# An antibody Fv against a probable Bacillota acetyltransferase

The target was a probable acetyltransferase from Bacillota, possibly a single domain of the full protein. Its site was largely helical, with hydrophobic and acidic side chains, and extended onto neighbouring strands and loops.

Target sequence: MIKQLVDPTDIRWPQVFDIWLSANIDAHKFIDASYWKEAFPFVKEMLPQAIVYVYEENQEILGFVGLEENNIAGIFVKNNAQGKGIGKQMLKKIKGKYDKLSLSVYVENRRALNFYIKEGFEVVSELIDETGHLEKTMDWKKDSF

Starting Fv: VH: QVQLVQSGGGLVKPGGSLRLSCAASGFTFDSDHSSWIRQAPGKGLEWVSDISYDSGSTEYADFVKGRLTISRDNVKNSMYLHMNSLRVEDTAVYYCARYYGLRSVWGQGTLVTVSA VL: EIVMTQSPGTLSLSPGETATLSCRASQMPFLKMIAWYQQRRGQAPRLLIYGASIRHTDTPDRFRGSGSGTDFILTISRLEPEDFAVYYCQYISPKRMTFGQGTKLEIK

Computed backbone of the complex, before any changes:
Amino acid sequence: MIKQLVDPTDIRWPQVFDIWLSANIDAHKFIDASYWKEAFPFVKEMLPQAIVYVYEENQEILGFVGLEENNIAGIFVKNNAQGKGIGKQMLKKIKGKYDKLSLSVYVENRRALNFYIKEGFEVVSELIDETGHLEKTMDWKKDSF
Amino acid sequence: QVQLVQSGGGLVKPGGSLRLSCAASGFTFDSDHSSWIRQAPGKGLEWVSDISYDSGSTEYADFVKGRLTISRDNVKNSMYLHMNSLRVEDTAVYYCARYYGLRSVWGQGTLVTVSA
Amino acid sequence: EIVMTQSPGTLSLSPGETATLSCRASQMPFLKMIAWYQQRRGQAPRLLIYGASIRHTDTPDRFRGSGSGTDFILTISRLEPEDFAVYYCQYISPKRMTFGQGTKLEIK
């Protein structure tokens, strides 16, 4: 079940924070884990301020998507829940709510890059960020006739 | 409530050295990120250096490269800026700051004057 | 490296007016990790706004931060005499901290 987590005092936020940290470390082994660990206090303060949708089964959060307006800050799936189409289901929900979406993804995160290409995102620019690694900015637009 | 008290500034000749100190008192953060920021007379704020809580990560602005060294002593709840090969252009008020998440607390500033 | 560019350099207004201060990042900042500081003459900088839009403790509600992407705004409504100071924006990340060059808000 996919629903928005709105209340910043919701008891489920720690599950979201833990997924954020573990997923970024696992997906971005080309970046020292300390980068994500040092960012973690900032993220814990900022995520409840963002638009967050969670995928929940039996009161366990298995993944989430965070947004700022139409920008996807990230799609994250718990390591032991990957390969079950949860990312695609969450993205399908988001595509139903927005006419256009944007995001950034590291080129070296090939799984995520390939996922977004398969999901209809197109590269529109690239830059090297503060970590020294190349990111691609990607856009998606809903087809309408 | 954390208070940061700075010391160690003063007048030094070009090529000289100083050690700036920043001691914290009151409530402290276990995962704070500590920084030095400087401000030349009549100029804006300029980041100098950062150090992580466990001293495992240090970062320096490009203009500092090799001349200034940040360190911290968590037992004394203090951090330091070791300044070497000082130039006239390094004349500034130096602030220490501690960050917990996005929030920051600043010291009162310490004047360093580099003059022949 | 991200460069933070503030405009205008100087803004001259009267008490009671509204100030609009701009800060532009040369690249999209990590997670809107933008802060605004006030520095009154002879004092250390004081945190006003963090996370682009979140007021720090004791920051009056007439201070409002906004913005997204690379463009960020500090708005100060109903200017009071104590608000005439220099304002800095700052980008914060695990790797870098960068300040804008400042906007001086002076009494007309």

All structures and outcomes were computed predictions, and nothing was measured in a lab. Binder residues are marked VH or VL, and unmarked residues belong to the target. Numbering is sequential along each chain and follows no antibody scheme.

## CDR-L1 and CDR-H3

The first replacement was VL Phe30Tyr, in CDR-L1, where the phenylalanine only grazed Ala39. The variant was predicted to be a much better binder than the starting design and became the running best. The tyrosine lay against Trp20 and hydrogen-bonded to it, while VL Met28 reached Glu68, VL Leu31 reached Met46, and the VH Leu102 backbone bonded to Glu45. The added hydroxyl probably anchored the ring and helped seat the loop.

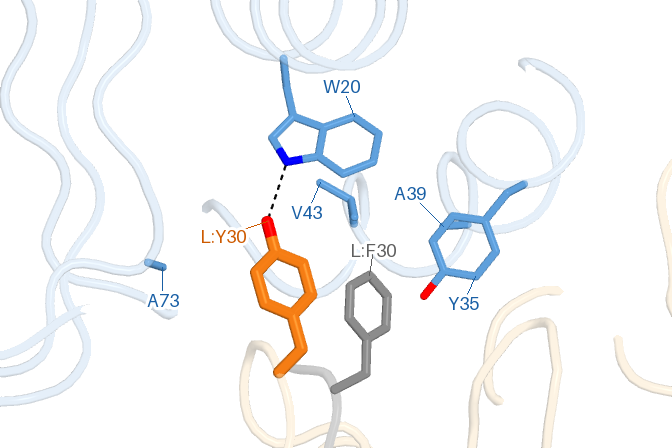
VL Phe30Tyr near target Trp20, Ala39, Val43 and Ala73, with the old side chain gray, the new one orange and the target's residues blue. These views use one predicted model apiece and draw its polar contacts as dashes; the text counts only contacts that most of the models share.

VH Leu102Thr changed a CDR-H3 residue that rested on Phe42 and Met46. The prediction flagged a large affinity loss. Threonine kept the backbone bond to Glu45 and added another hydrogen bond there, but left both hydrophobic residues. The polar contact apparently could not repay the lost burial.

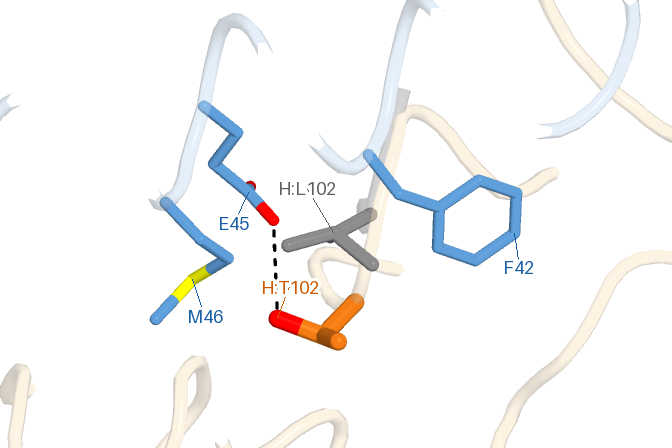
VH Leu102Thr with target Phe42, Glu45 and Met46.

Next door, VH Gly101Gln replaced a glycine in marginal contact with Phe42 and Glu45. Relative to the running best, it made the modelled interaction far weaker. The variant could not be placed reliably on the target. The loop may have needed glycine's small size or backbone freedom.

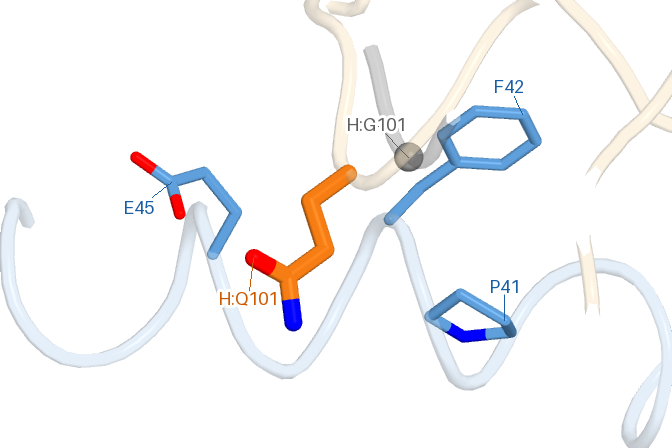
VH Gly101Gln with target Pro41, Phe42 and Glu45.

## CDR-L3 at the helix

VL Pro94Asp altered a proline nestled against Tyr35, Glu38 and Ala39. This design was predicted to bind much worse than the running best. No dependable pose emerged, though a carboxylate in that snug spot would plausibly be poorly solvated and repelled by Glu38.

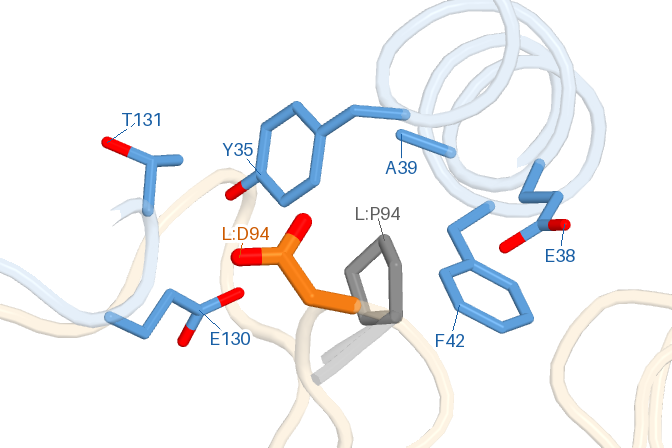
VL Pro94Asp laid onto the earlier design's pose, with target Tyr35, Glu38 and Ala39.

## CDR-L1 beside Glu68 and Asn71

VL Lys32Thr shortened a side chain that lay along Glu68. The computed result pointed to a steep drop in affinity. Threonine hydrogen-bonded to Glu68, but VL Leu31 lost touch with Leu47. A neutral hydroxyl seemed a poor substitute for a long, positive side chain beside this acid.

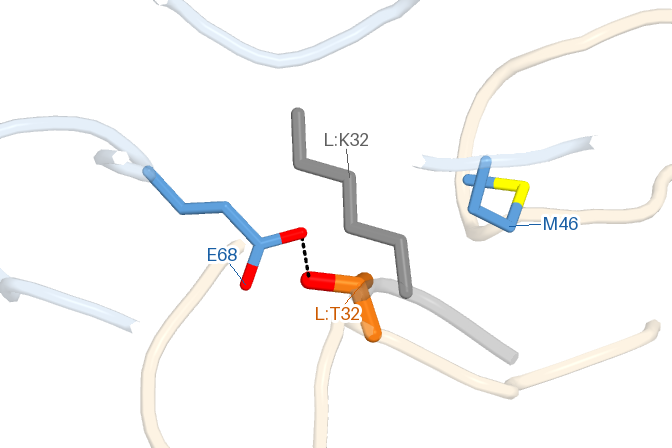
VL Lys32Thr with target Met46 and Glu68.

VL Lys32Leu put a hydrophobic residue at the same Glu68 contact. It left the predicted interaction much weaker than that of the running best. Leucine only brushed Met46 and Glu68, while VL Met28 came off Glu68 and VL Leu31 off Met46. Both replacements suggested that lysine's charge, reach or both mattered.

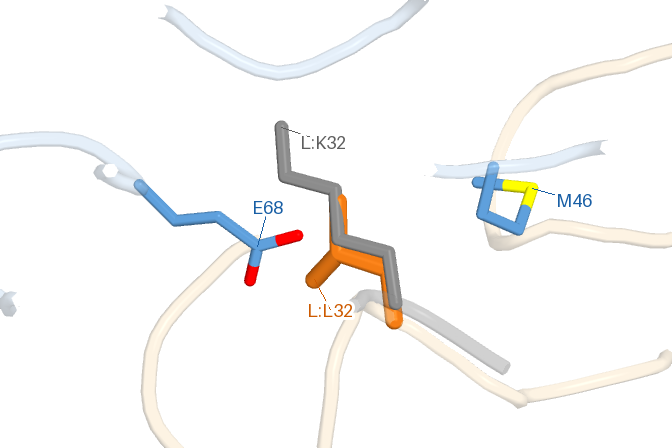
VL Lys32Leu with target Met46 and Glu68.

VL Met28Asn changed a methionine that stretched across Glu68 and Asn71. The variant was modelled as a far poorer binder. Asparagine hardly reached Asn71, although VL Tyr30 gained contact with Ala73. The short, polar side chain probably covered too little of this surface.

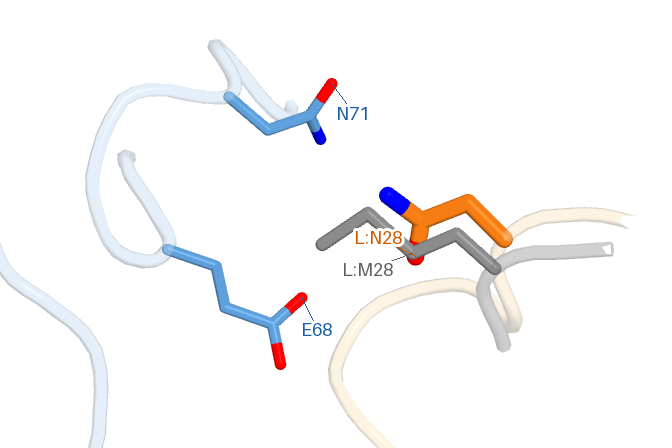
VL Met28Asn with target Glu68 and Asn71.

VL Met28Leu swapped the same methionine for a branched hydrophobic residue. The prediction again flagged a major affinity loss. Leucine held on to Asn71 but not Glu68, and the VL Leu31 contact with Leu47 and VL Met33 contact with Val43 disappeared. Hydrophobicity alone seemed insufficient, and methionine's length and flexibility may have helped the loop fit.

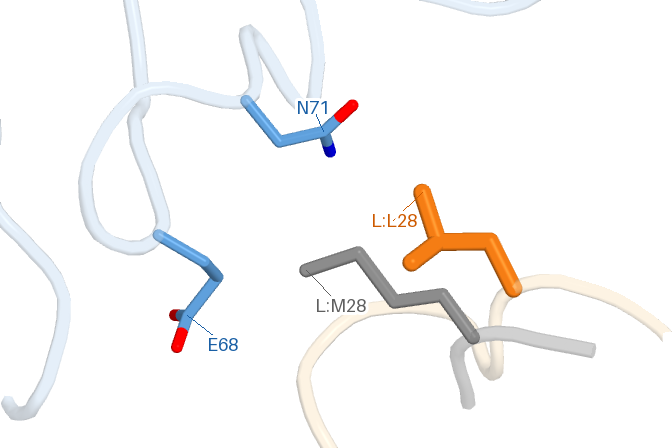
VL Met28Leu with target Glu68 and Asn71.

## CDR-H2 and the VL framework

VH Asp54Ser replaced a CDR-H2 aspartate that had no consistent contact with the target. It made the predicted interaction clearly stronger, and the design became the running best. The serine only skimmed Lys37 and Glu38, but VH Ser52 settled against Glu38, and VH Ser55 and VH Ser57 hydrogen-bonded to it. VL Met28 let go of Glu68. Removing a negative charge probably allowed the loop to approach Glu38.

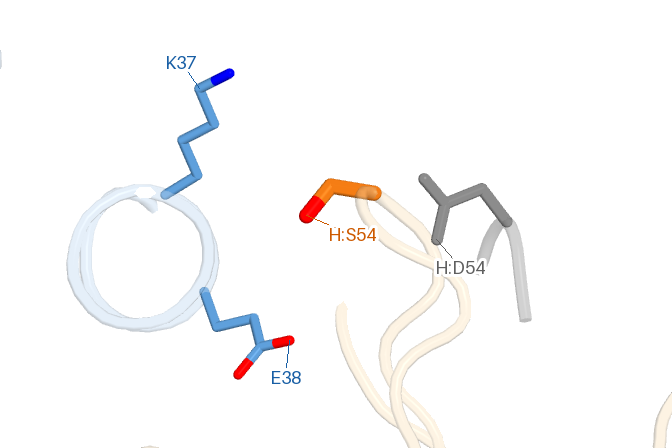
VH Asp54Ser with target Lys37 and Glu38, the old binder laid onto the new pose.

VL Tyr50Lys changed a framework tyrosine that leaned on Glu45. This variant was expected to bind far worse than the running best. Despite its complementary charge, lysine scarcely met Glu45, and VH His33 and VH Ser52 lost contacts with Glu38. The ring may have provided a supporting surface that a flexible chain could not.

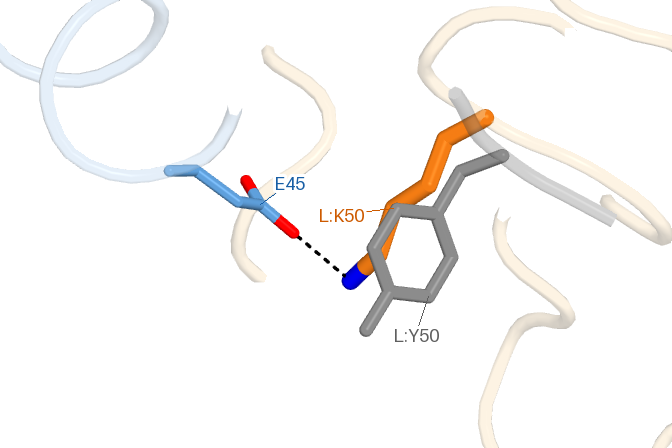
VL Tyr50Lys with target Glu45.

## CDR-L3 and the hydrophobic patch under CDR-L1

VL Arg96Thr replaced a CDR-L3 arginine that made only glancing contact with Glu130. A large affinity loss was predicted. Threonine touched Glu130 just as lightly, and VL Ser68 gained contact with Glu69, but VH His33 and VH Ser52 lost contacts with Glu38. The position's own contacts did not explain the result.

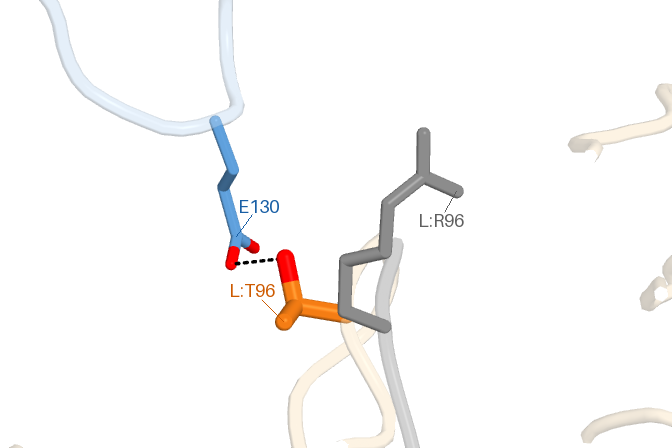
VL Arg96Thr with target Glu130.

VL Leu31Met altered a leucine seated among Val43, Met46, Leu47 and Glu68. Relative to the running best, the modelled interaction became far weaker. Methionine retained Met46 and Leu47 but gave up Val43 and Glu68, and the same VH contacts with Glu38 were lost. Leucine's branched shape probably filled this patch better.

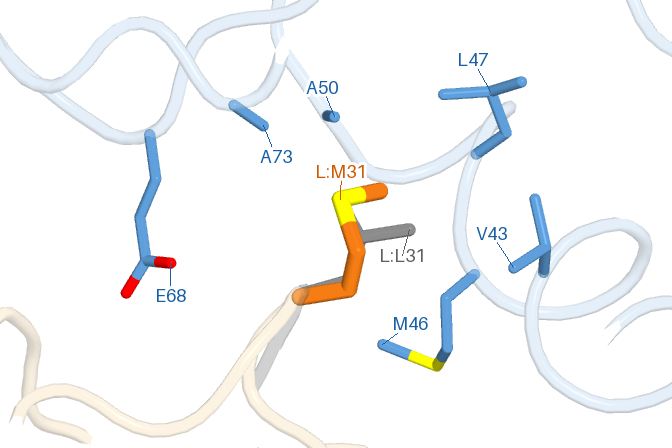
VL Leu31Met with target Val43, Met46, Leu47 and Glu68.

VL Pro94Ala returned to the proline against Tyr35, Glu38 and Ala39. The variant was predicted to bind about as well as the running best, which stayed unchanged. Alanine preserved those contacts, and VH Ser52 took up a hydrogen bond to Glu38 as VH Ser57 lost one. Set beside the aspartate result, this suggested that a small nonpolar side chain mattered more than the proline ring.

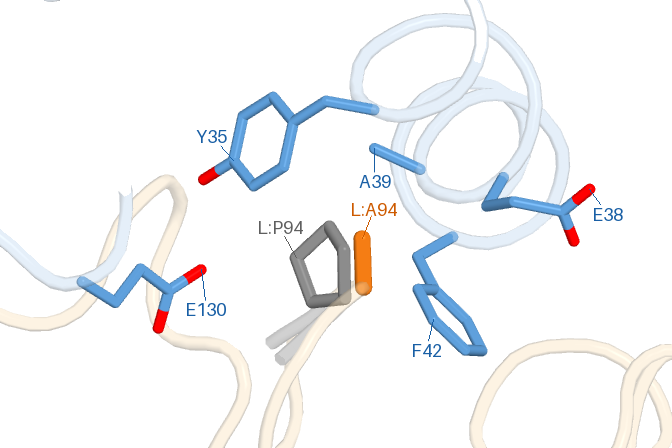
VL Pro94Ala with target Tyr35, Glu38 and Ala39.

## Arginines facing Glu45 and Glu130

VH Arg103Pro replaced the CDR-H3 arginine that formed a salt bridge with Glu45. The prediction flagged a severe affinity loss. Proline made no lasting target contact, and nearby contacts shifted, with VH Asp32 leaving Pro41 and VH His33 leaving Phe42. The missing charge pair was a likely cause, though proline may also have distorted the loop.

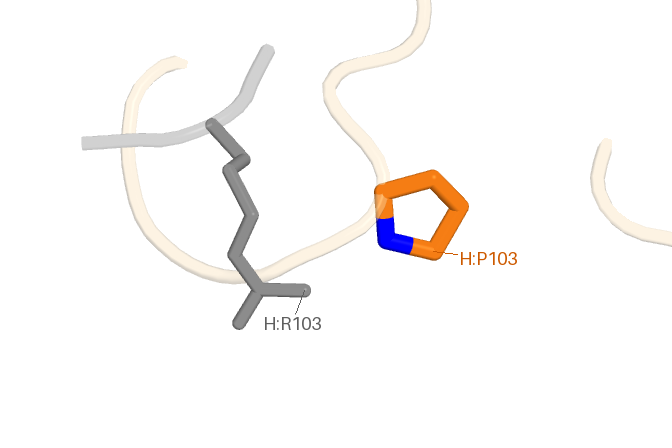
VH Arg103Pro, with the old binder laid onto the new pose and no target residue close enough to be drawn.

VL Arg96Gln revisited the arginine at the fringe of Glu130. It left the predicted interaction neither appreciably stronger nor weaker, and was not carried forward. Glutamine likewise only brushed Glu130. The positive charge therefore seemed dispensable, and threonine's shortness or branching may have been what hurt earlier.

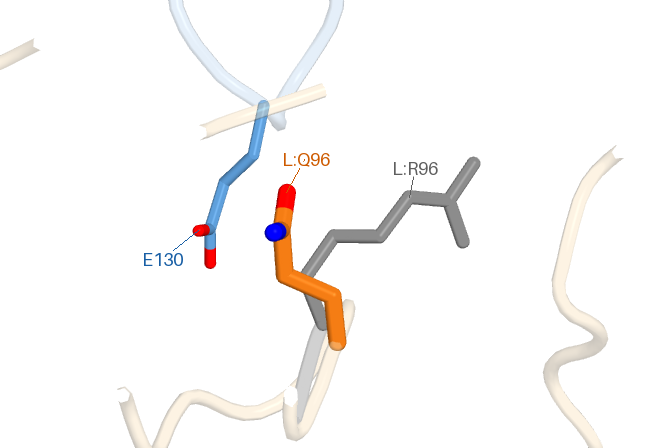
VL Arg96Gln with target Glu130.

## The resulting interface

The best design overall carried VL Phe30Tyr and VH Asp54Ser. It was predicted to bind far better than the starting Fv, with a confidently modelled interface.

Final Fv: VH: QVQLVQSGGGLVKPGGSLRLSCAASGFTFDSDHSSWIRQAPGKGLEWVSDISYSSGSTEYADFVKGRLTISRDNVKNSMYLHMNSLRVEDTAVYYCARYYGLRSVWGQGTLVTVSA VL: EIVMTQSPGTLSLSPGETATLSCRASQMPYLKMIAWYQQRRGQAPRLLIYGASIRHTDTPDRFRGSGSGTDFILTISRLEPEDFAVYYCQYISPKRMTFGQGTKLEIK

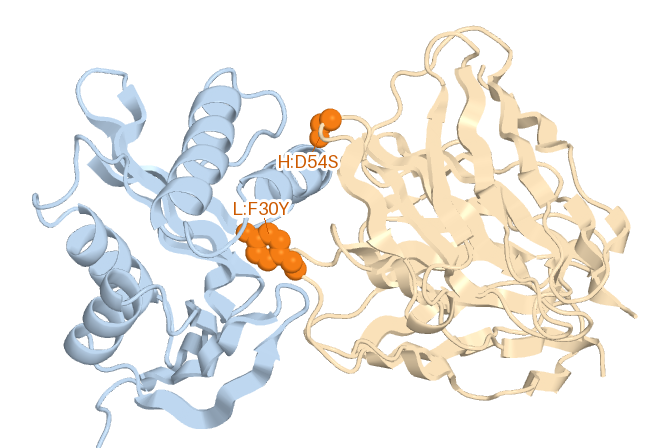
The whole final complex, with the target pale blue, the binder pale orange and the side chains that differ from the start shown as orange spheres.

The predictions favored hydrophobic cover for the helical patch, with VH Leu102 on Phe42 and Met46, and VL Leu31 among Val43, Met46 and Leu47. Around it, they favored a hydrogen-bonding aromatic at VL 30 for Trp20, a long, flexible methionine at VL 28 by Asn71, and a tyrosine at VL 50 against Glu45. The acidic residues were best met by VH Arg103 at Glu45, VL Lys32 at Glu68, and neutral CDR-H2 serines at Glu38. VL 94 suited proline or alanine, and VL 96 a long polar side chain, charged or not.

The predictions disfavored acidic side chains near Glu38, glutamine in place of VH Gly101, and trading close packing or a charge partner for a short hydroxyl side chain. Even swaps between leucine and methionine fared poorly in CDR-L1, where shape appeared to matter as much as hydrophobicity.